# A helical minibinder against ApaG

The starting design is a 63-residue minibinder that lays its first and third helices against the strands and neighboring surface of the bacterial protein ApaG. Structures and outcomes alike come from computational prediction, with no binding measured.

Target sequence: MKRGRNRPATTRRPRMTSHRPDPTGALFVNEDARIRVSIRAIFLEDQSRPEERHFVWAYQVRIENVGQVTAQLMMRTWTITDGNGHVQHVHGPGVVGEQPVLDPGDAFEYTSGTPLETPSGFMTGIFHMVAVDSGEEFDVPTPGFSLDSPHADQRRH

Starting design: MSRKTLTELFIEMLALMAKYKDKISDEEIYRRFMATMEARAPDADPEELRRMADTAIRDLRKL

Structure prediction before any mutation:
Amino acid sequence: MKRGRNRPATTRRPRMTSHRPDPTGALFVNEDARIRVSIRAIFLEDQSRPEERHFVWAYQVRIENVGQVTAQLMMRTWTITDGNGHVQHVHGPGVVGEQPVLDPGDAFEYTSGTPLETPSGFMTGIFHMVAVDSGEEFDVPTPGFSLDSPHADQRRH
Amino acid sequence: MSRKTLTELFIEMLALMAKYKDKISDEEIYRRFMATMEARAPDADPEELRRMADTAIRDLRKL
Repeated sequence: MKRGRNRPATTRRPRMTSHRPDPTGALFVNEDARIRVSIRAIFLEDQSRPEERHFVWAYQVRIENVGQVTAQLMMRTWTITDGNGHVQHVHGPGVVGEQPVLDPGDAFEYTSGTPLETPSGFMTGIFHMVAVDSGEEFDVPTPGFSLDSPHADQRRH
Repeated sequence: MSRKTLTELFIEMLALMAKYKDKISDEEIYRRFMATMEARAPDADPEELRRMADTAIRDLRKL
């Protein structure tokens, strides 16, 4: 089963027409009837130590209520896969210490980081939401997004 | 101060300034970065902080 097949964003975004590094990180978007999640990731060269197998990214997440009911973000789950296929799971309350309440049309934006032991990887996630007035719990998948760096080599080590 | 802690502060500073990136000059990014890092990481190597500030300008423009 293919997980997390992302729909390309319909709005114009910076695009890579080659394999050269994109100075602006690619924008990944997933949207359902209620919530739109947009993610951009950038490689932090100066925070990384390739000789020590330590590679760091920042990722910026925008969570927008595109529906008609107020929702609150309660928990997040991340699945992080490195270039060797090793999988890490992160689960916890809120994002960056917050559980934002989003009225229709509201957005919440935050930036966080993640290290890997490989020069590339992949992340996908779930925001666990509650519709405030009804108490309905619903999950919002993030787009899957790549963690790319100029140190990635498609050949074997 | 550990490299992990400096990296976390670096990311925090990027997150804070990302909200103003279209309204703030590179010089102002540098000044705000240095002032905050000197206050929050007083034991960090000053040359490393200056290098991080230059890097923060470049990384902020990618977001």

Target residues carry the label ApaG; all others are the binder's. On helix 1, Phe10 and Ile11 meet the nonpolar ApaG Leu44, and Thr7 hydrogen-bonds to ApaG Gln47. On helix 3, Thr55 and Arg58 engage ApaG Asp46, while Lys62 rests against ApaG Ile42.

## p.Arg3Gly/p.Ile11Met/p.Thr55Ile/p.Lys62Gln

What happens when four interface residues change together?

Predicted affinity falls sharply, and no reliable pose emerges. Isoleucine cannot reproduce Thr55's hydrogen bond to ApaG Asp46, and glycine removes Arg3's side chain, but individual effects cannot be separated.

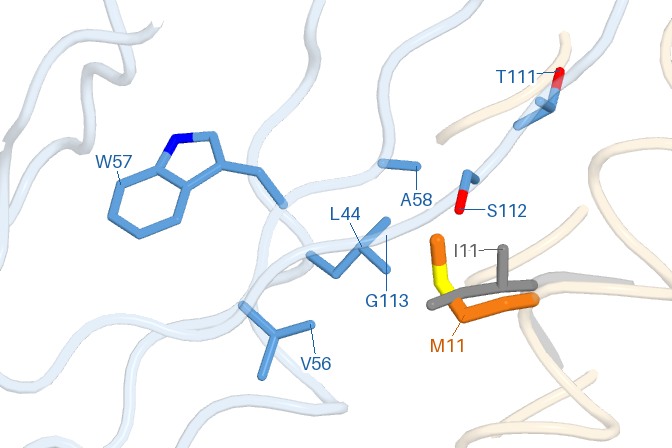
p.Ile11Met on the earlier pose near ApaG Leu44, Val56 and Ser112, with the old side chain gray, the new orange and target residues blue. Each close-up shows one of several predicted models, with close polar atoms joined by dashes; the text counts only contacts that most of the models share.

## p.Lys19Pro/p.Lys62Arg

What comes of replacing two lysines?

This mutant is predicted to bind more tightly and becomes the running best. Arg62 keeps lysine's contact with ApaG Ile42, reaches ApaG Asp22, and hydrogen-bonds to the backbone of ApaG Gly25 and Phe43. Arginine's extra hydrogen-bond donors plausibly suit this polar site. Loop position 19 makes no lasting contact, though proline could influence the shifted pose.

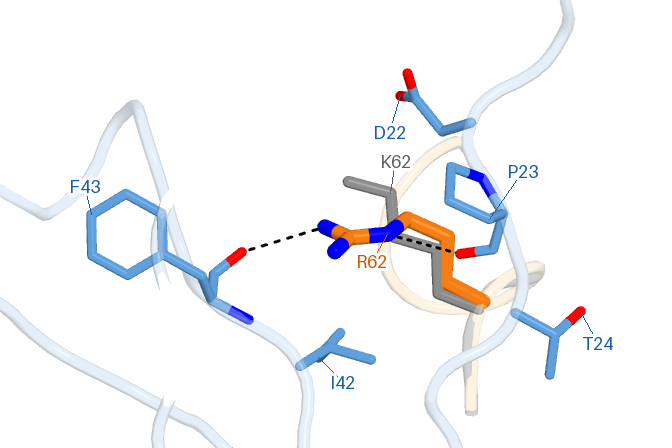
p.Lys62Arg on the new pose, beside ApaG Asp22, Ile42 and Phe43.

## p.Arg3Val/p.Ile11Val

How do two valines fare on helix 1?

The calculation disfavors them. Val3 loses a salt bridge that Arg3 now makes with ApaG Glu52. Val11, one carbon smaller than isoleucine, keeps ApaG Ser112 but loses ApaG Leu44 and Gly113, suggesting insufficient reach.

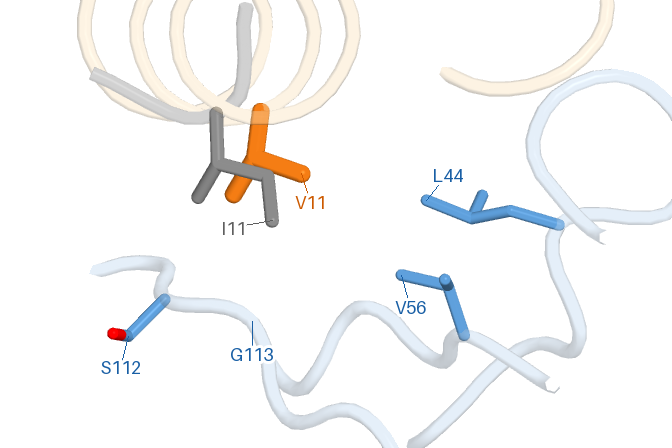
p.Ile11Val among ApaG Leu44, Val56, Ser112 and Gly113.

## p.Glu12Gln/p.Asp54Glu/p.Thr55Arg/p.Arg62Lys

What if lysine returns to position 62, alongside three other substitutions?

Predicted affinity falls. Lys62 retains only ApaG Ile42, and Arg55 touches ApaG Asp46 without threonine's hydrogen bond, despite their opposite charges. Gln12 and Glu54 have no consistent target partner.

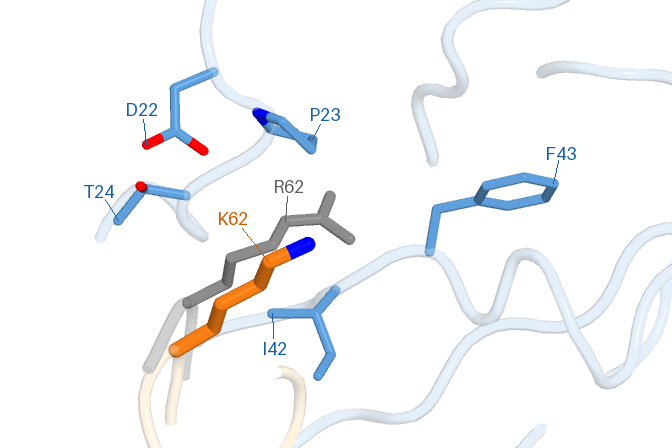
p.Arg62Lys near ApaG Asp22, Ile42 and Phe43.

## p.Arg50Tyr/p.Arg62Ala

How does helix 3 respond to exchanging two arginines?

Weaker binding is predicted. Ala62 keeps the backbone bond to ApaG Gly25 and contact with ApaG Ile42, but loses ApaG Asp22 and Phe43, probably for lack of a long polar side chain. Thr55's hydrogen bond also disappears. Position 50 stays outside the interface.

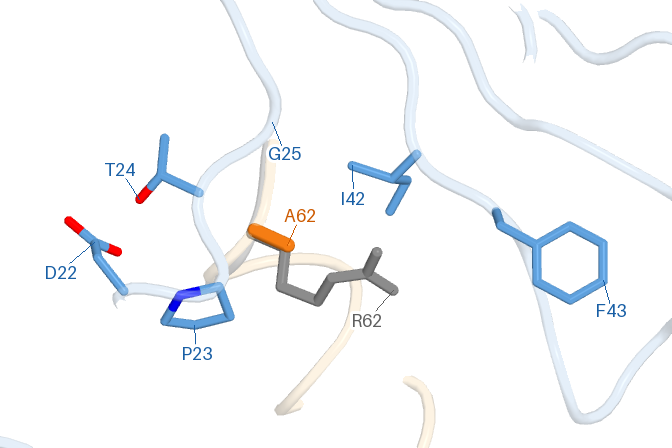
p.Arg62Ala with ApaG Asp22, Gly25, Ile42 and Phe43.

## p.Arg50Glu/p.Arg62Trp

And with glutamate and tryptophan at those positions?

The pair is predicted to be severely damaging. The binder cannot be placed reliably, so a poor fit of the bulky ring in Arg62's polar site is only an inference.

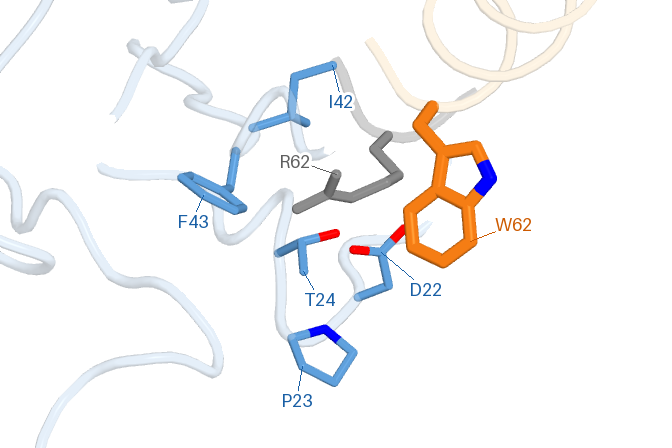
p.Arg62Trp beside ApaG Asp22, Ile42 and Phe43.

## p.Ile11Ser/p.Thr55Arg

What does a more polar binding face do?

Predicted affinity drops steeply, leaving no dependable pose. Small, polar serine probably covers ApaG Leu44 poorly, and Arg55 may again forfeit the hydrogen bond to ApaG Asp46.

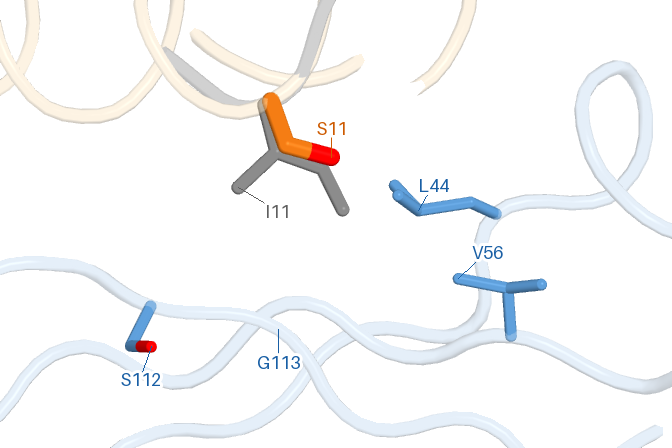
p.Ile11Ser on the earlier pose, near ApaG Leu44, Val56 and Gly113.

## p.Phe10Ser/p.Met37Trp

What if helix 1 gives up a ring and helix 2 takes one?

The calculation strongly disfavors this mutant. Ser10 hydrogen-bonds to ApaG Gln47, but positions 10 and 11 both lose ApaG Leu44 as the binder shifts. The polar bond apparently cannot replace nonpolar packing. Trp37 does not engage the target.

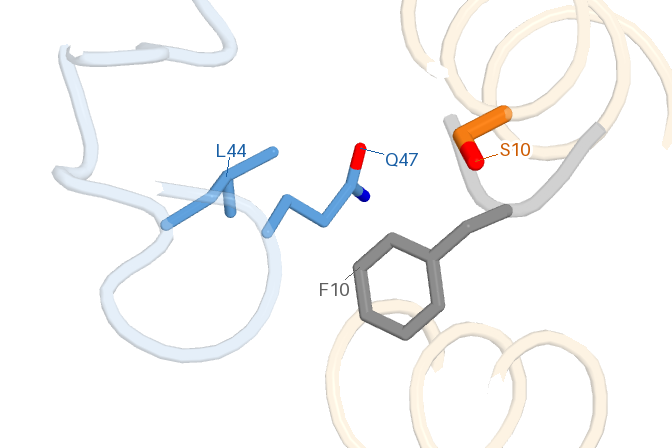
p.Phe10Ser beside ApaG Leu44 and Gln47.

## p.Arg3Asp/p.Ala15Asn/p.Glu27Leu/p.Asp43Tyr

How does a charge reversal at position 3 fare in this combination?

The mutant is predicted to bind more weakly. On helix 1, Asn15 gains a hydrogen bond to the ApaG Thr111 backbone, but Asp3 loses arginine's contacts, including the salt bridge to ApaG Glu52. Arg62 also releases ApaG Gly25. Leu27 and Tyr43 form no persistent contacts.

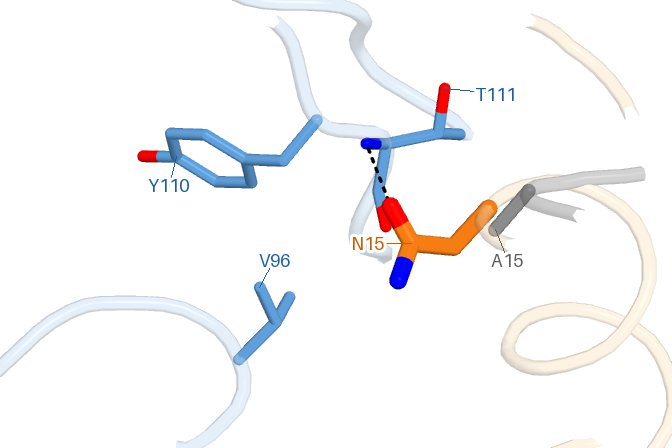
p.Ala15Asn near ApaG Val96, Tyr110 and Thr111.

## p.Thr7Ile/p.Pro42Arg

What follows from a nonpolar residue 7 and a loop arginine?

Predicted affinity declines. Ile7 lies against ApaG Gln47 and Val56 but lacks the hydroxyl that bonded to the former. Arg3 gains a bond to the ApaG Asp46 backbone, while Arg62 loses its bond to ApaG Gly25. Arg42 finds no target partner.

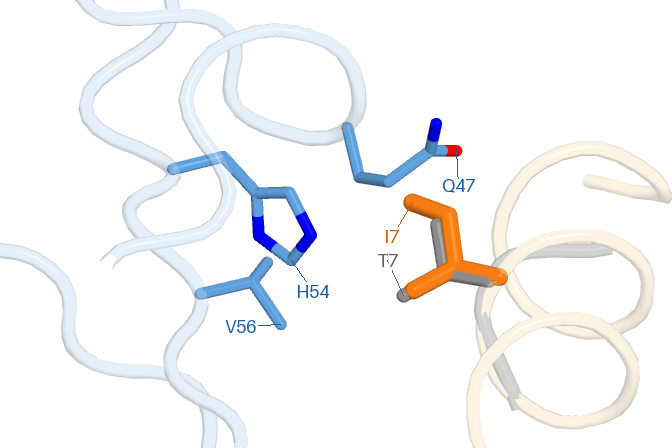
p.Thr7Ile on the new pose, with ApaG Gln47, His54 and Val56.

## p.Glu8Trp/p.Phe10Tyr

How do tryptophan and tyrosine fare on helix 1?

Predicted affinity rises, and both enter the running best. Unlike Glu8, Trp8 reaches ApaG Gly113 and Pro115, a surface likely to suit a broad ring. Tyr10 keeps phenylalanine's partners. As the binder shifts, Thr7's hydrogen bond moves to ApaG His54 and Ile11 leaves ApaG Leu44. Neither substitution can claim the gain alone.

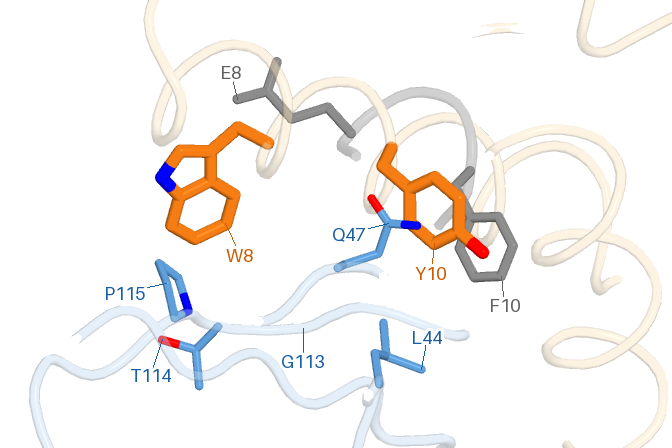
p.Glu8Trp/p.Phe10Tyr with ApaG Leu44, Gln47, Gly113 and Pro115.

## p.Arg3Lys/p.Tyr10Phe

What do two conservative substitutions do?

Much weaker binding is predicted. Lys3 loses ApaG Glu52 and His54 yet stays near the positive ApaG Arg49, perhaps leaving repulsion uncompensated. Phe10 keeps tyrosine's partners. Thr7 loses its bond to ApaG His54, although Thr55 regains one to ApaG Asp46.

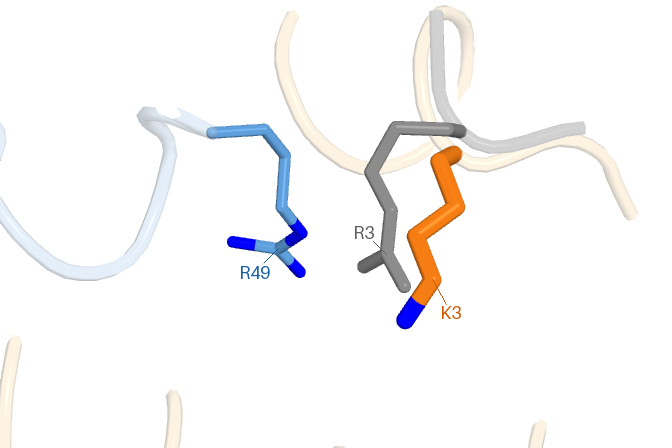
p.Arg3Lys on the new pose, beside ApaG Arg49.

## p.Thr7Ser/p.Ala15Ser/p.Tyr20Val/p.Thr55Ser

What about three interface serines and a loop valine?

The set is predicted to be advantageous and joins the running best. Ser7 keeps the bond to ApaG His54, Ser15 adds one to the ApaG Thr111 backbone, and Ser55 restores one to ApaG Asp46. Small hydroxyl side chains seem to fit these polar partners, though the credit cannot be divided. Val20 lies outside the interface.

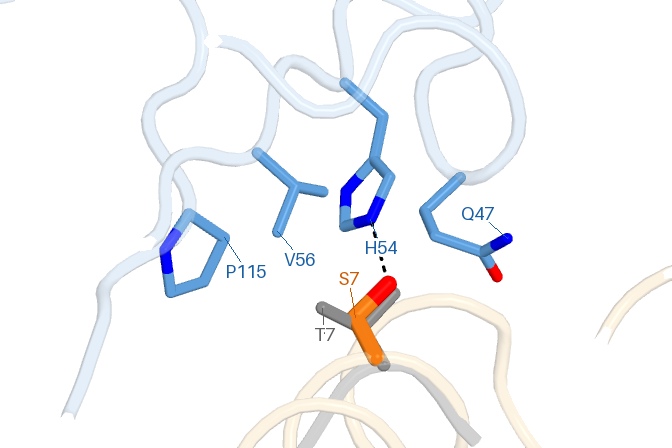
p.Thr7Ser among ApaG Gln47, His54, Val56 and Pro115.

## p.Arg3Ile/p.Ile11Met/p.Ala18Val/p.Arg62Ala

What does a more hydrophobic binding face do?

Predicted affinity falls a long way. Replacing the arginines removes salt bridges to ApaG Glu52 and Asp22. Met11 reaches ApaG Ala58 but gives up ApaG Val56, Ser112 and Thr114, and Trp8 loses some packing. Val18's contact with ApaG Thr111 does not appear to compensate.

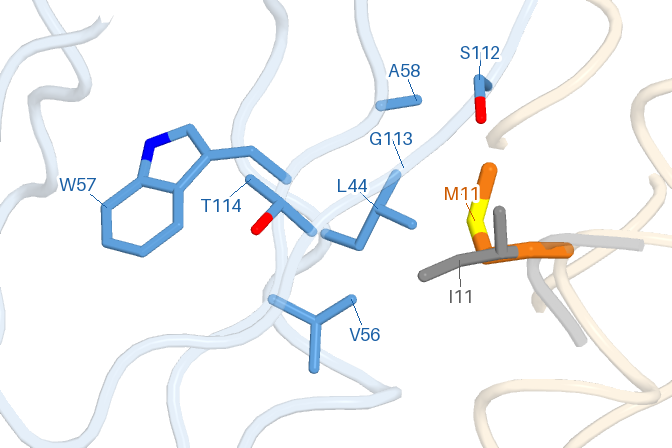
p.Ile11Met near ApaG Val56, Ala58, Ser112 and Gly113.

## p.Tyr10Arg/p.Ile11Ser

Can the middle of helix 1 take arginine and serine?

The calculation heavily disfavors the pair and settles on no trustworthy pose. Both substitutions probably strip away packing around the nonpolar ApaG Leu44 and Val56.

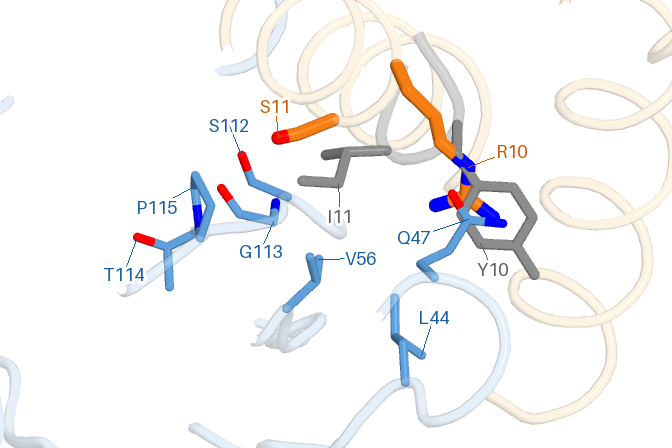
p.Tyr10Arg/p.Ile11Ser with ApaG Leu44, Gln47, Val56 and Gly113.

## p.Asp59Lys/p.Arg62Lys

How do two lysines fare on helix 3?

They are predicted to weaken binding. Lys59 gains a salt bridge to ApaG Asp46, but Lys62 loses arginine's whole network and merely grazes ApaG Pro23. Leu63 also leaves ApaG Ile42. These losses seem to outweigh the new charge pair.

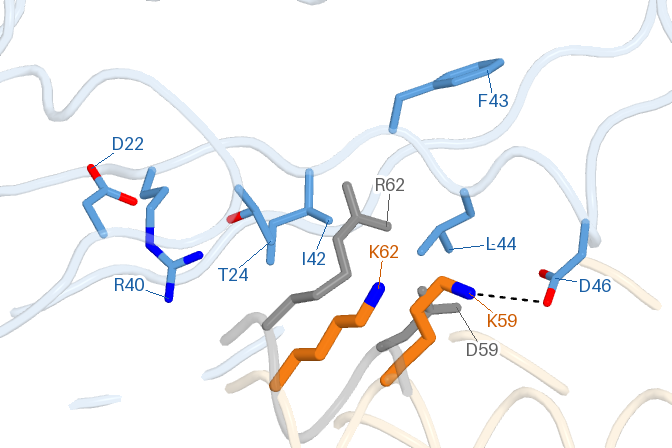
p.Asp59Lys/p.Arg62Lys near ApaG Asp22, Ile42, Leu44 and Asp46.

## p.Glu48Arg/p.Leu63Lys

What does positive charge do on helix 3 and the tail?

It is predicted to be highly damaging here. Glu48's salt bridge with ApaG Arg49 gives way to two neighboring positive charges, which probably repel. Lys63 keeps ApaG Ile42 but loses ApaG Thr111, and Arg62 loses its bonds to ApaG Asp22 and Arg40.

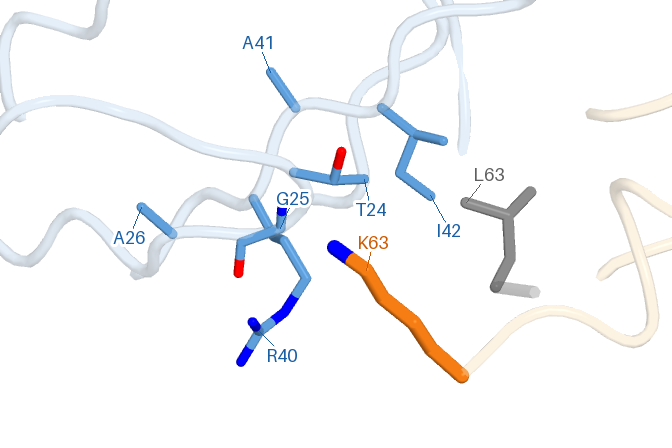
p.Leu63Lys on the new pose, near ApaG Gly25, Arg40 and Ile42.

## p.Arg3Lys/p.Leu14Tyr

What if Lys3 is paired with another ring on helix 1?

Predicted affinity falls markedly, and the pose is uncertain. Leu14 only brushes ApaG Leu44, Ala58 and Thr111. Tyrosine might crowd that space, and lysine may again lose the salt bridge, but no contacts confirm either idea.

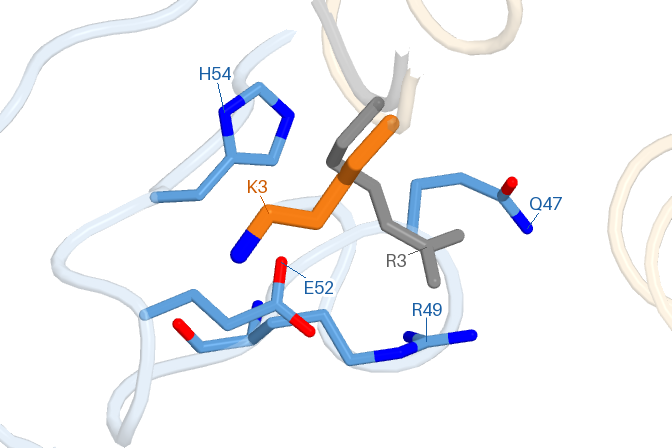
p.Arg3Lys on the earlier pose, with ApaG Arg49, Glu52 and His54.

## What ApaG wants from a binder

The best design overall carries p.Thr7Ser/p.Glu8Trp/p.Phe10Tyr/p.Ala15Ser/p.Lys19Pro/p.Tyr20Val/p.Thr55Ser/p.Lys62Arg. It is predicted to bind far more tightly than the start, with a confidently modelled interface.

Final design: MSRKTLSWLYIEMLSLMAPVKDKISDEEIYRRFMATMEARAPDADPEELRRMADSAIRDLRRL

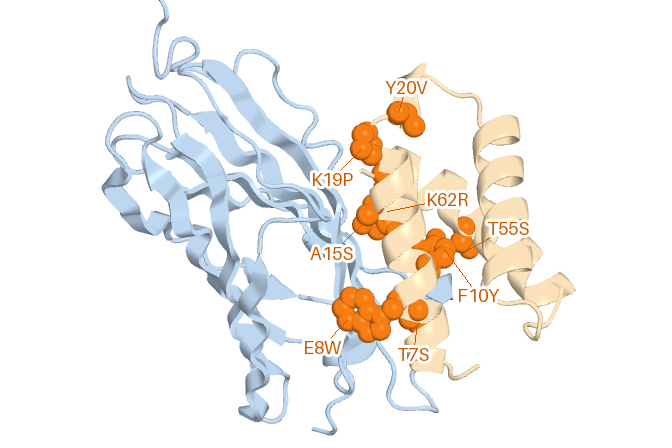
The final complex, with ApaG pale blue, the binder pale orange and side chains that differ from the start as orange spheres.

The predictions favor a packed center on helix 1: tryptophan at 8 over ApaG Gly113 to Pro115, an aromatic ring at 10 against ApaG Leu44, and isoleucine at 11 against ApaG Val56. Around it, they favor small hydroxyl side chains at 7, 15 and 55, bonding to ApaG His54, Thr111 and Asp46 respectively. Salt bridges complete the modelled interface: Arg3 with ApaG Glu52, Glu48 with ApaG Arg49, Arg58 with ApaG Asp46, and Arg62 with ApaG Asp22.

The calculation disfavors mutants that replace Arg3 or Arg62, even with lysine, put serine at 10, exchange Ile11, or make positions 48 and 63 positive. Since every mutant combines substitutions, each positional preference remains an inference.